A nanobody against the mitochondrial import receptor subunit TOM34

This site on TOM34 posed a problem of fit. Much of it consisted of prolines, valines, an isoleucine and a phenylalanine, spread over loops and helices. Such side chains offer no hydrogen bonds, so a binder had to cover them by matching their shape, while accommodating a glutamine and the backbone groups among them.

Target sequence: MASKLPDSVEGLRAIGNQSFRKGQYAEASALYCGALRLLQVRGSSDPEEESVLYSNEAACHLKDGKCTDCIKDCTSVLALVPFSMKPLLRRASAYEALEKYPRAYVDYKTVLQIDNSVASALKGINRMTRALMDSLGPEWRLKLRSIPVVPVSDQKRWNSLPSENKETTKNKSNETTKSTVPSAGDVE

Starting nanobody: QVQLQESGGGLVQPGGSLRLSCAASGRTFSIPLASWFRQAPGKEREFVAVALYATGKTFYADSVQGRFTVSRDDAKNTVYLQMNSLKPEDTAVYYCAILAKPPGGPPELYWGQGTQVTVSA

In silico complex, binder last:
């Protein structure tokens, strides 16, 4: 018998945070999703709270190796709060695990453009440099040079990259990869 | 706390120019990123331009590339958007968005209240 859950966004978030810190990521994700649903049902316009819930859910998905779901949540955060560091790092990690190296490179690079001392982004850029050399050849920097660093949709730019077309059409929403997932950070 | 004030909007004919300003006030130690977004009636807010402190690089939405120029004057804590060759589809409320990093704290994004730009024949 499960205990009675609170009927407030703050209460669901608080219990979700407790579950996350216990390593119960699927349970935490369900609680954050419930809080998001409650915001939707009430018609509440609270972009700050909504972005926190998406960010927490993304952390759960990354820890569970659900990379496509992590990417969706991080993209939702970045639409609400552009240039947020944790979502950028998590999305970069998820793109990298899915072998979407150009997209991972751009997200790691965006972090470094904001704060050039972030160690995980520096390490990520080094890994992406090797991966892009292997996939696009020695002129890979030129092929990516015109792609701007932006926090929003870039569908048009990515459709012009040959490797992205192959990766995009595979639909890897249920793929789990554990060996390349760095720390998701704590929830808020 | 950082507060942003946009100015320089107004009514202009197609093909005309405007220069928007965004003055940041309050206590800041660094502004690693300064940007502009816009929101037309009935549409979602969209990215326009960004200026990065560390590299000096600027980036633009495809729809404004070559017509708009973002710049910054860090001594005045002010960000500018020069808008040339304006079109009716540029009509929107323009918002300044600044990523400010206080000493010892994480960067936080701050928004201005917006300035109206109307491009009408």
């Amino acid at each position: 018998m499960a205990s009675k859950l609170p009927d407030s966004v703050e209460g669901l978030r608080a219990i979700g945070n407790q579950s996350f810190r216990k390593g119960q990521y699927a349970e935490a994700s369900a609680l954050y999703c419930g809080a998001l649903r409650l915001l939707q049902v009430r018609g509440s316009s609270d972009p700050e709270e909504e972005s926190v819930l998406y960010s927490n859910e993304a952390a759960c998905h990354l820890k569970d190796g659900k990379c496509t779901d992590c990417i969706k949540d991080c993209t939702s955060v970045l639409a609400l709060v552009p240039f947020s560091m944790k979502p950028l790092l998590r999305r970069a990690s998820a793109y990298e695990a899915l072998e979407k190296y150009p997209r991972a490179y751009v997200d790691y690079k965006t972090v470094l453009q904001i704060d050039n001392s972030v160690a995980s982004a520096l390490k990520g850029i080094n890994r992406m440099t090797r991966a892009l050399m292997d996939s696009l050849g020695p002129e890979w920097r030129l092929k990516l040079r015109s792609i701007p660093v932006v926090p929003v949709s870039d569908q048009k730019r990515w459709n012009s990259l040959p490797s992205e077309n192959k990766e995009t059409t595979k639909n890897k929403s249920n793929e789990t990869t554990k060996s390349t997932v760095p720390s998701a950070g704590d929830v808020e | 706390q950082v507060q942003l004030q946009e100015s320089g909007g107004g009514l202009v004919q197609p093909g005309g120019s405007l220069r928007l300003s965004c003055a940041a006030s309050g206590r800041t130690f660094s502004i690693p990123l300064a940007s502009w977004f816009r929101q037309a009636p009935g549409k979602e807010r969209e990215f326009v331009a960004v200026a990065l402190y560390a590299t000096g690089k600027t980036f633009y939405a495809d729809s404004v590339q070559g017509r708009f120029t973002v710049s910054r004057d860090d001594a005045k804590n002010t960000v500018y958007l020069q808008m040339n060759s304006l079109k009716p589809e540029d009509t929107a409320v323009y918002y300044c968005a600044i990523l400010a990093k206080p000493p010892g704290g994480p960067p936080e994004l701050y928004w201005g209240q917006g300035t109206q730009v109307t491009v009408s024949a």

Every structure and every effect on binding described here was computed, not measured. Residues were numbered sequentially along each chain, without an antibody numbering scheme.

In the starting model, binder Leu33, Phe37, Leu99, Leu109 and Trp111 together covered target Val81, Pro82, Phe83 and Ile114. Binder Phe47 and Phe59 met the target loop from Pro148 to Val152, binder Leu52 rested on target Gln113, and binder Arg45 hydrogen-bonded to the backbone of target Leu80. Each mutant was made from, and compared with, the best design so far, called the parent sequence.

1. With P32E and L109I, the predicted hold of the binder on the target loosened greatly. In the parent sequence, Pro32 of CDR1 had only grazed target Ile114, while Leu109 of CDR3 had lain against target Val81 and Pro82. The mutant could not be placed reliably, and the effects of the new negative charge and the altered branching could not be separated.

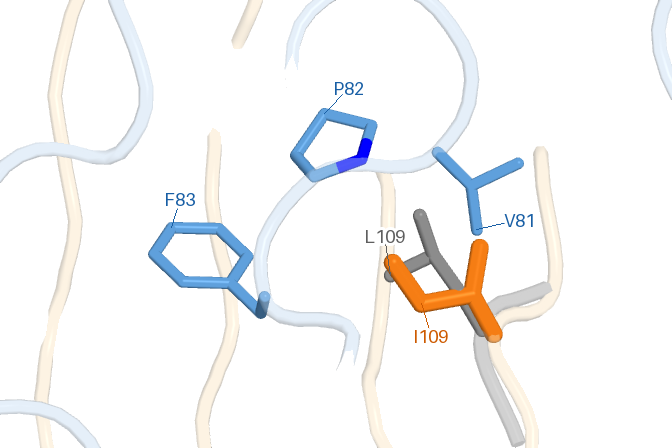
L109I laid onto the parent pose beside target Val81, Pro82 and Phe83, with the old side chain gray, the new one orange and target residues blue. Only one of the repeated predictions is pictured each time, with dashes for its possible hydrogen bonds; a bond that most other predictions lack is treated as absent in the text.

2. The P32K and F59P mutant was predicted to bind far more avidly than the parent sequence. Lys32, like the proline before it, only brushed target Ile114. In CDR2, Phe59 had covered target Pro148 and Val149, whereas the smaller Pro59 kept only Val149, and binder Leu99 also lost its packing against target Ile114. These contacts did not explain the gain, although proline may have stiffened the backbone usefully. Both replacements were carried forward.

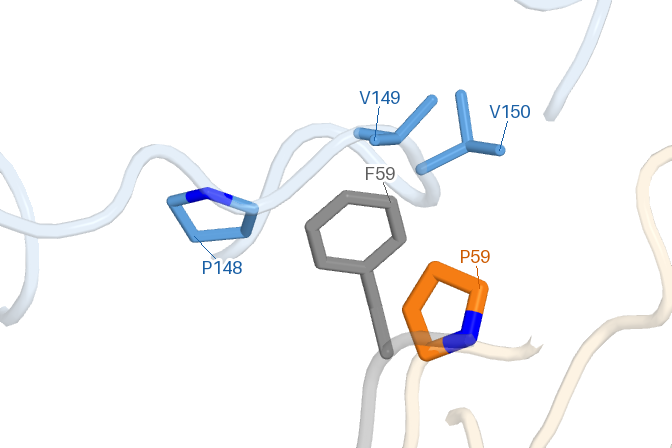
F59P with target Pro148, Val149 and Val150.

3. L99W with L109I was expected to leave the binder much less able to bind the target. Of these CDR3 residues, Leu99 had been in marginal contact with target Phe83 and Ile114, and Leu109 had rested on target Val81 and Pro82. No dependable complex emerged. The bulky indole may not have fitted, but its effect was confounded with that of L109I.

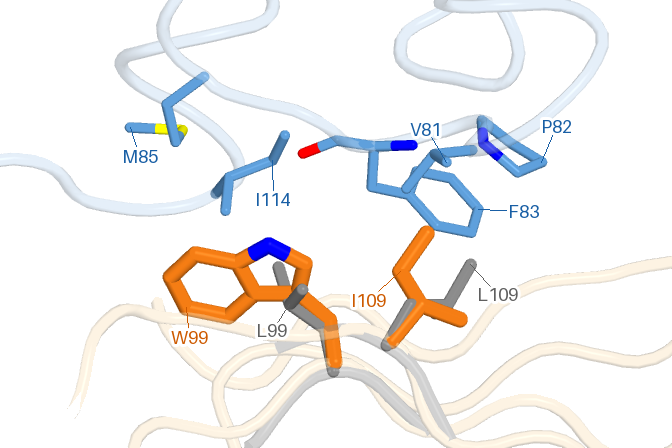
L99W and L109I laid onto the parent pose, with target Val81, Pro82, Phe83, Met85 and Ile114.

4. Note on L33V with T55K: the pair sharply weakened predicted affinity. Leu33 in CDR1 had bridged target Phe83 and Ile114, and Thr55 in CDR2 had both packed against target Gln113 and hydrogen-bonded to it. The mutant's position was too uncertain to give new contacts. Valine might have fallen short of the nonpolar pair, or the long lysine might have forfeited the hydrogen bond.

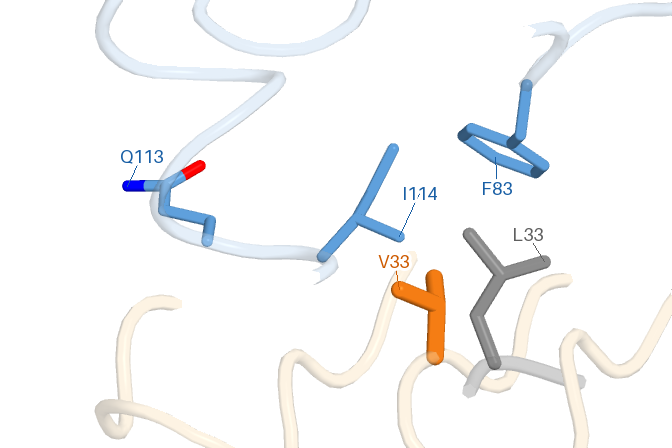
L33V with target Phe83, Gln113 and Ile114.

5. With L109I alone, the modelled hold on the target loosened. Leu109 had reached both target Val81 and Pro82, but Ile109 reached only Pro82. The two side chains are equal in size and similarly hydrophobic, so the loss probably came from shape, since isoleucine branches closer to the backbone. This replacement may also have contributed to the losses in mutants 1 and 3.

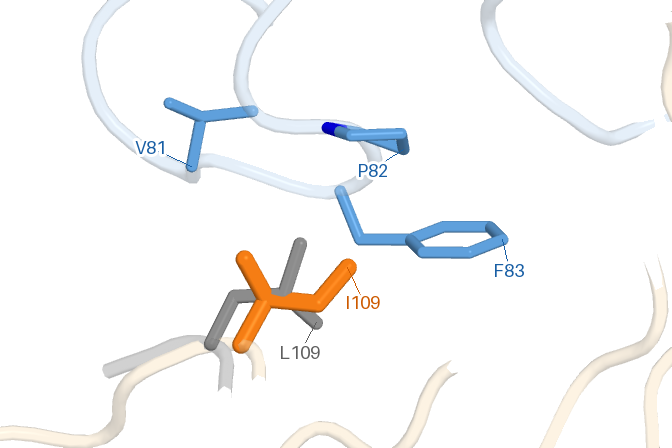
L109I with target Val81, Pro82 and Phe83.

6. The L52Y and P106Q mutant was predicted to bind more avidly than the parent sequence. In CDR2, Leu52 had met only target Gln113, whereas Tyr52 spanned target Phe83, Gln113 and Ile114. Position 106 in CDR3 made no lasting contact as either proline or glutamine. The broad aromatic ring was the likelier source of the gain, though this mutant did not isolate it. Both replacements entered the parent sequence.

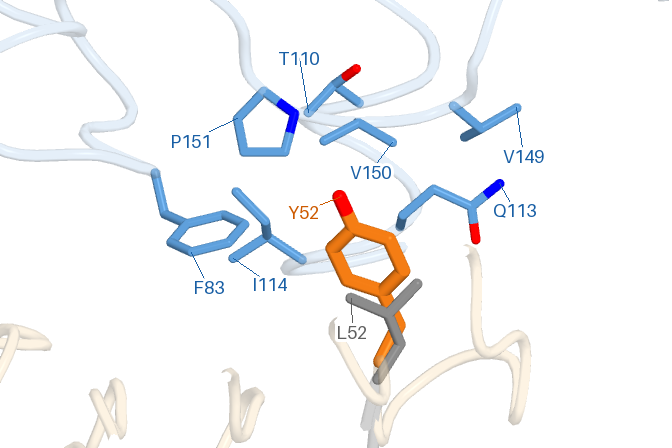
L52Y among target Phe83, Thr110, Gln113, Ile114 and Val149 to Pro151.

7. L33F with A54S was expected to leave the binder far less able to bind. Leu33 had sat against target Phe83 and Ile114, while Ala54 in CDR2 had skimmed target Leu112, Gln113, Ile114 and Asn116. No trustworthy arrangement was found, leaving open whether the larger ring or the added hydroxyl was responsible.

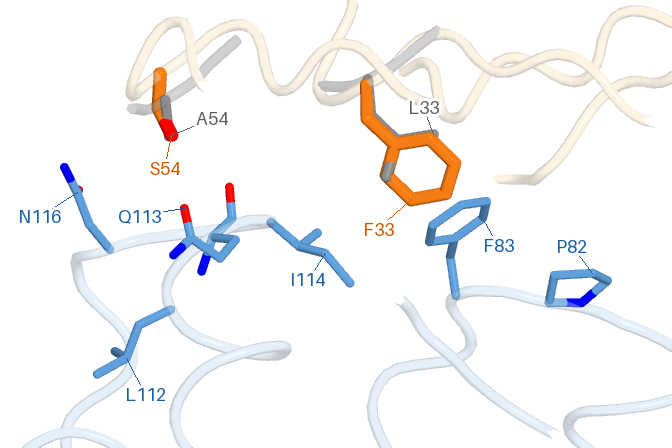
L33F and A54S laid onto the parent pose, with target Pro82, Phe83, Leu112 to Ile114 and Asn116.

8. Note on L33F with P102L: computed affinity fell steeply. Pro102 in CDR3 had made no consistent contact, unlike Leu33 on target Phe83 and Ile114, and the mutant gave no reliable complex. Suspicion fell on the recurring L33F, although removing a proline could also have changed the loop's shape.

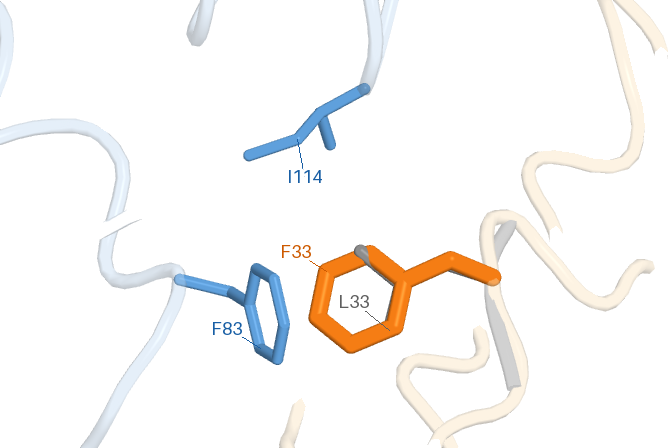
L33F laid onto the parent pose beside target Phe83 and Ile114.

9. With L33F and K57N, the predicted hold on the target became much looser. Lys57 in CDR2 had only glanced off target Gln113, so there was less to lose there than where binder Leu33 met target Phe83 and Ile114. The new contacts could not be read because the binder's placement was uncertain.

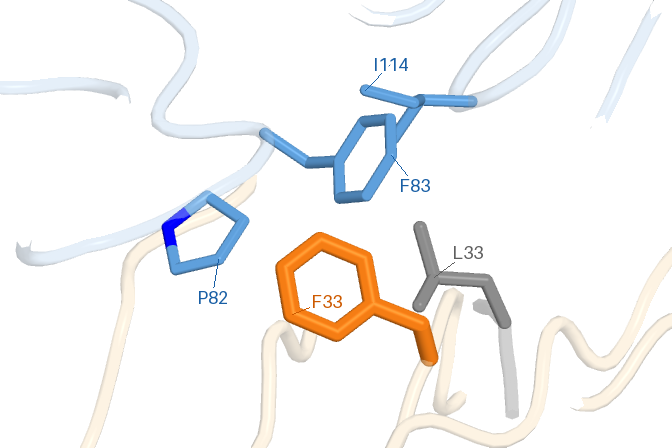
L33F with target Pro82, Phe83 and Ile114.

10. The single L33F mutant was predicted to bind far less avidly than the parent sequence. It too lacked a credible bound structure, so this replacement was sufficient to account for the losses in mutants 7 to 9, and their other replacements remained unjudged. The space beside target Phe83 and Ile114 apparently suited leucine but not a larger, rigid ring. The loss with valine in mutant 4 was also compatible with a close fit.

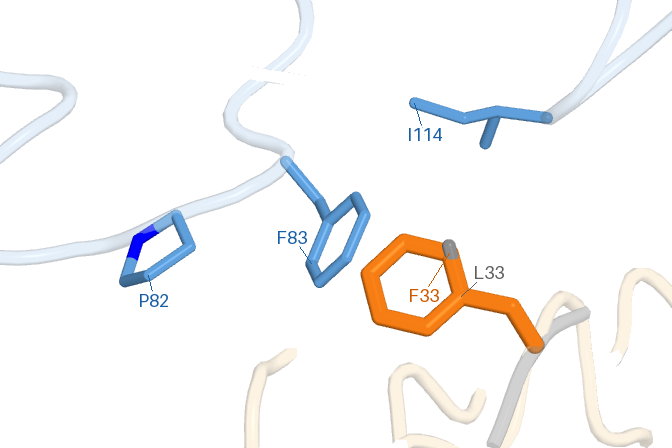
L33F laid onto the parent pose, with target Pro82, Phe83 and Ile114.

11. Y52V was expected to leave the binder much less able to bind the target. Where Tyr52 had covered target Phe83, Gln113 and Ile114, Val52 retained only Gln113. The loss spread to its neighbours: binder Leu33 came away from target Ile114, and binder Thr55 lost both its packing and its hydrogen bond with target Gln113. Tyrosine therefore seemed to support the surrounding contacts as well as making its own.

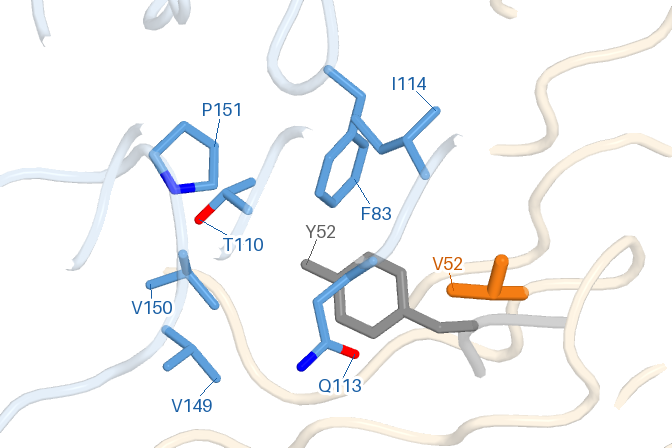
Y52V among target Phe83, Thr110, Gln113, Ile114 and Val149 to Pro151.

12. Note on K57S: predicted affinity stayed about as it was. Lysine and serine both made only faint contact with target Gln113, suggesting that neither length nor positive charge mattered much at this edge of CDR2. The parent sequence kept Lys57.

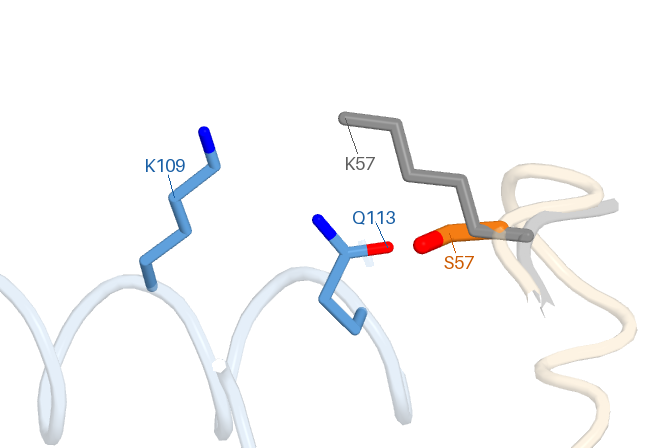
K57S with target Lys109 and Gln113.

13. With L33F and Y52I, the modelled hold on the target loosened severely. Binder Leu33 and Tyr52 had shared target Phe83 and Ile114, with the tyrosine also meeting target Gln113. The mutant could not be positioned with confidence. Because L33F alone had done the same, little could be learned about isoleucine at position 52.

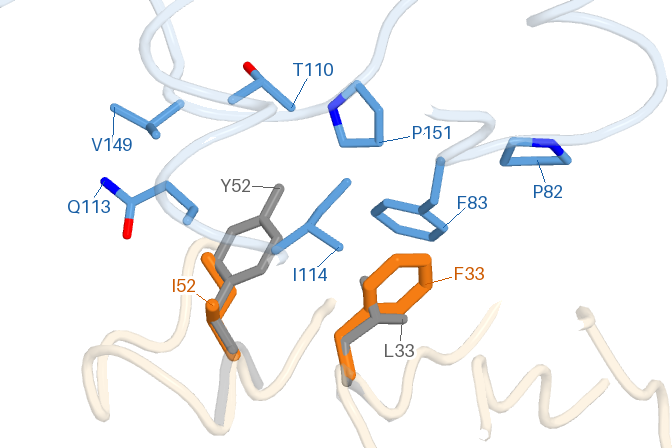
L33F and Y52I laid onto the parent pose, with target residues including Phe83, Gln113 and Ile114.

14. The S30T mutant was predicted to bind more avidly than the parent sequence. Neither serine nor threonine at this CDR1 position stayed in contact with the target, but binder Pro59 gained packing against target Pro148. The added methyl group may have adjusted the loop and hence the seating of the binder, though the contacts gave no direct explanation. S30T was carried forward.

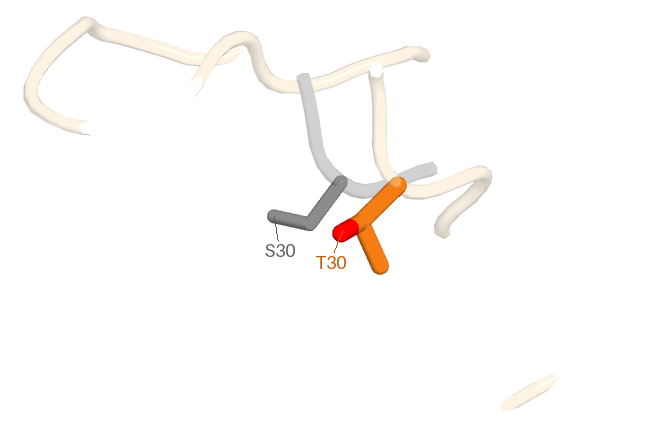
S30T, with no target residue near enough to be drawn.

15. Y52R with L109T was expected to leave the binder far less able to bind. In the updated parent sequence, Tyr52 had lain against target Phe83 and Gln113 and hydrogen-bonded to the backbone of target Val149, while Leu109 had covered target Pro82. No reliable complex was obtained. A charged arginine and a short, polar threonine were both plausibly poor matches for these largely nonpolar surfaces.

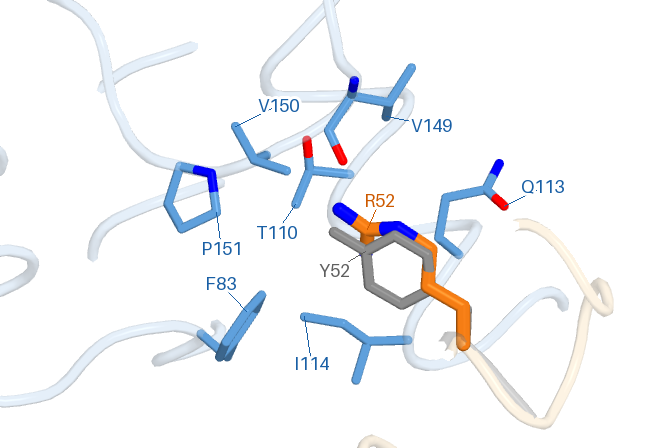
Y52R laid onto the parent pose, with target residues including Phe83, Gln113, Ile114 and Val149.

16. Note on L99E with L109Q: the pair greatly weakened computed affinity. Leu99 had lightly touched target Ile114, and Leu109 had rested on target Pro82. The mutant's contacts were unresolved. Burying a carboxylate or an amide against these residues would probably have cost hydration without supplying a polar partner, but neither replacement was tested alone.

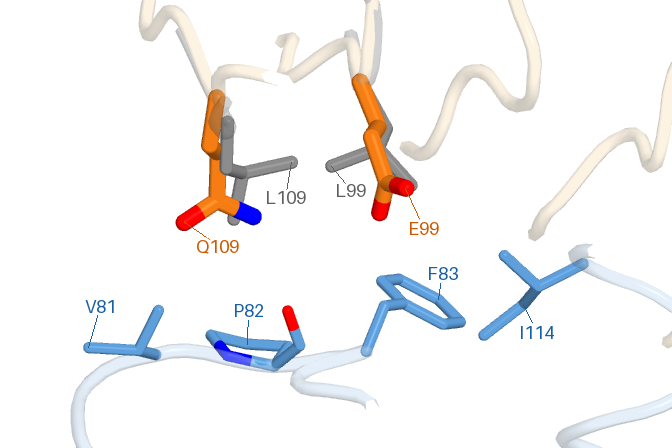
L99E and L109Q laid onto the parent pose, with target Val81, Pro82, Phe83 and Ile114.

The best design overall was mutant 14, which carried S30T, P32K, L52Y, F59P and P106Q. It was predicted to bind far better than the starting nanobody, and its interface was modelled with confidence.

Final sequence: QVQLQESGGGLVQPGGSLRLSCAASGRTFTIKLASWFRQAPGKEREFVAVAYYATGKTPYADSVQGRFTVSRDDAKNTVYLQMNSLKPEDTAVYYCAILAKPPGGQPELYWGQGTQVTVSA

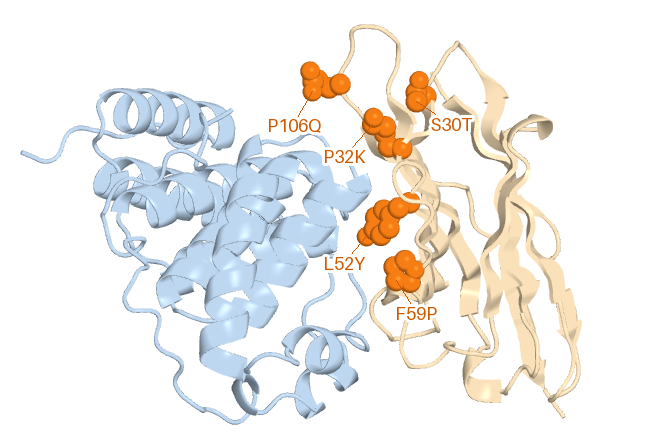
The whole final complex, with the target pale blue, the binder pale orange and the side chains that differ from the start as orange spheres.

The predictions favored a closely fitted nonpolar cover for target Pro82, Phe83 and Ile114. Binder Phe37, Leu109 and Trp111 covered target Pro82, while binder Leu33, Ser35, Phe37, Val50 and Tyr52 surrounded target Phe83, with Leu33 also reaching Ile114. Binder Phe47 and Pro59 extended the cover to target Pro148, Val150 and Val152. Hydrogen bonds joined binder Thr55 to target Gln113, and binder Arg45 and Tyr52 to the target backbone at Ala79 and Val149, respectively. Target Arg157 formed a salt bridge with binder Asp62 and a hydrogen bond with the backbone of binder Tyr60.

The clearest predicted preferences in the binder were for leucine at 33 and 109 and for tyrosine, with its broad ring and hydroxyl, at 52. Threonine was favored at 30, Lys32 and Pro59 were favored as a pair, and position 57 tolerated serine. The replacements to avoid were phenylalanine at 33, valine at 52 and isoleucine at 109, along with, on the weaker evidence of double mutants, charge at 52 or 99 and polar side chains at 109. At the center of this site, the predictions favored side chains of matching size and branching over those that were merely hydrophobic.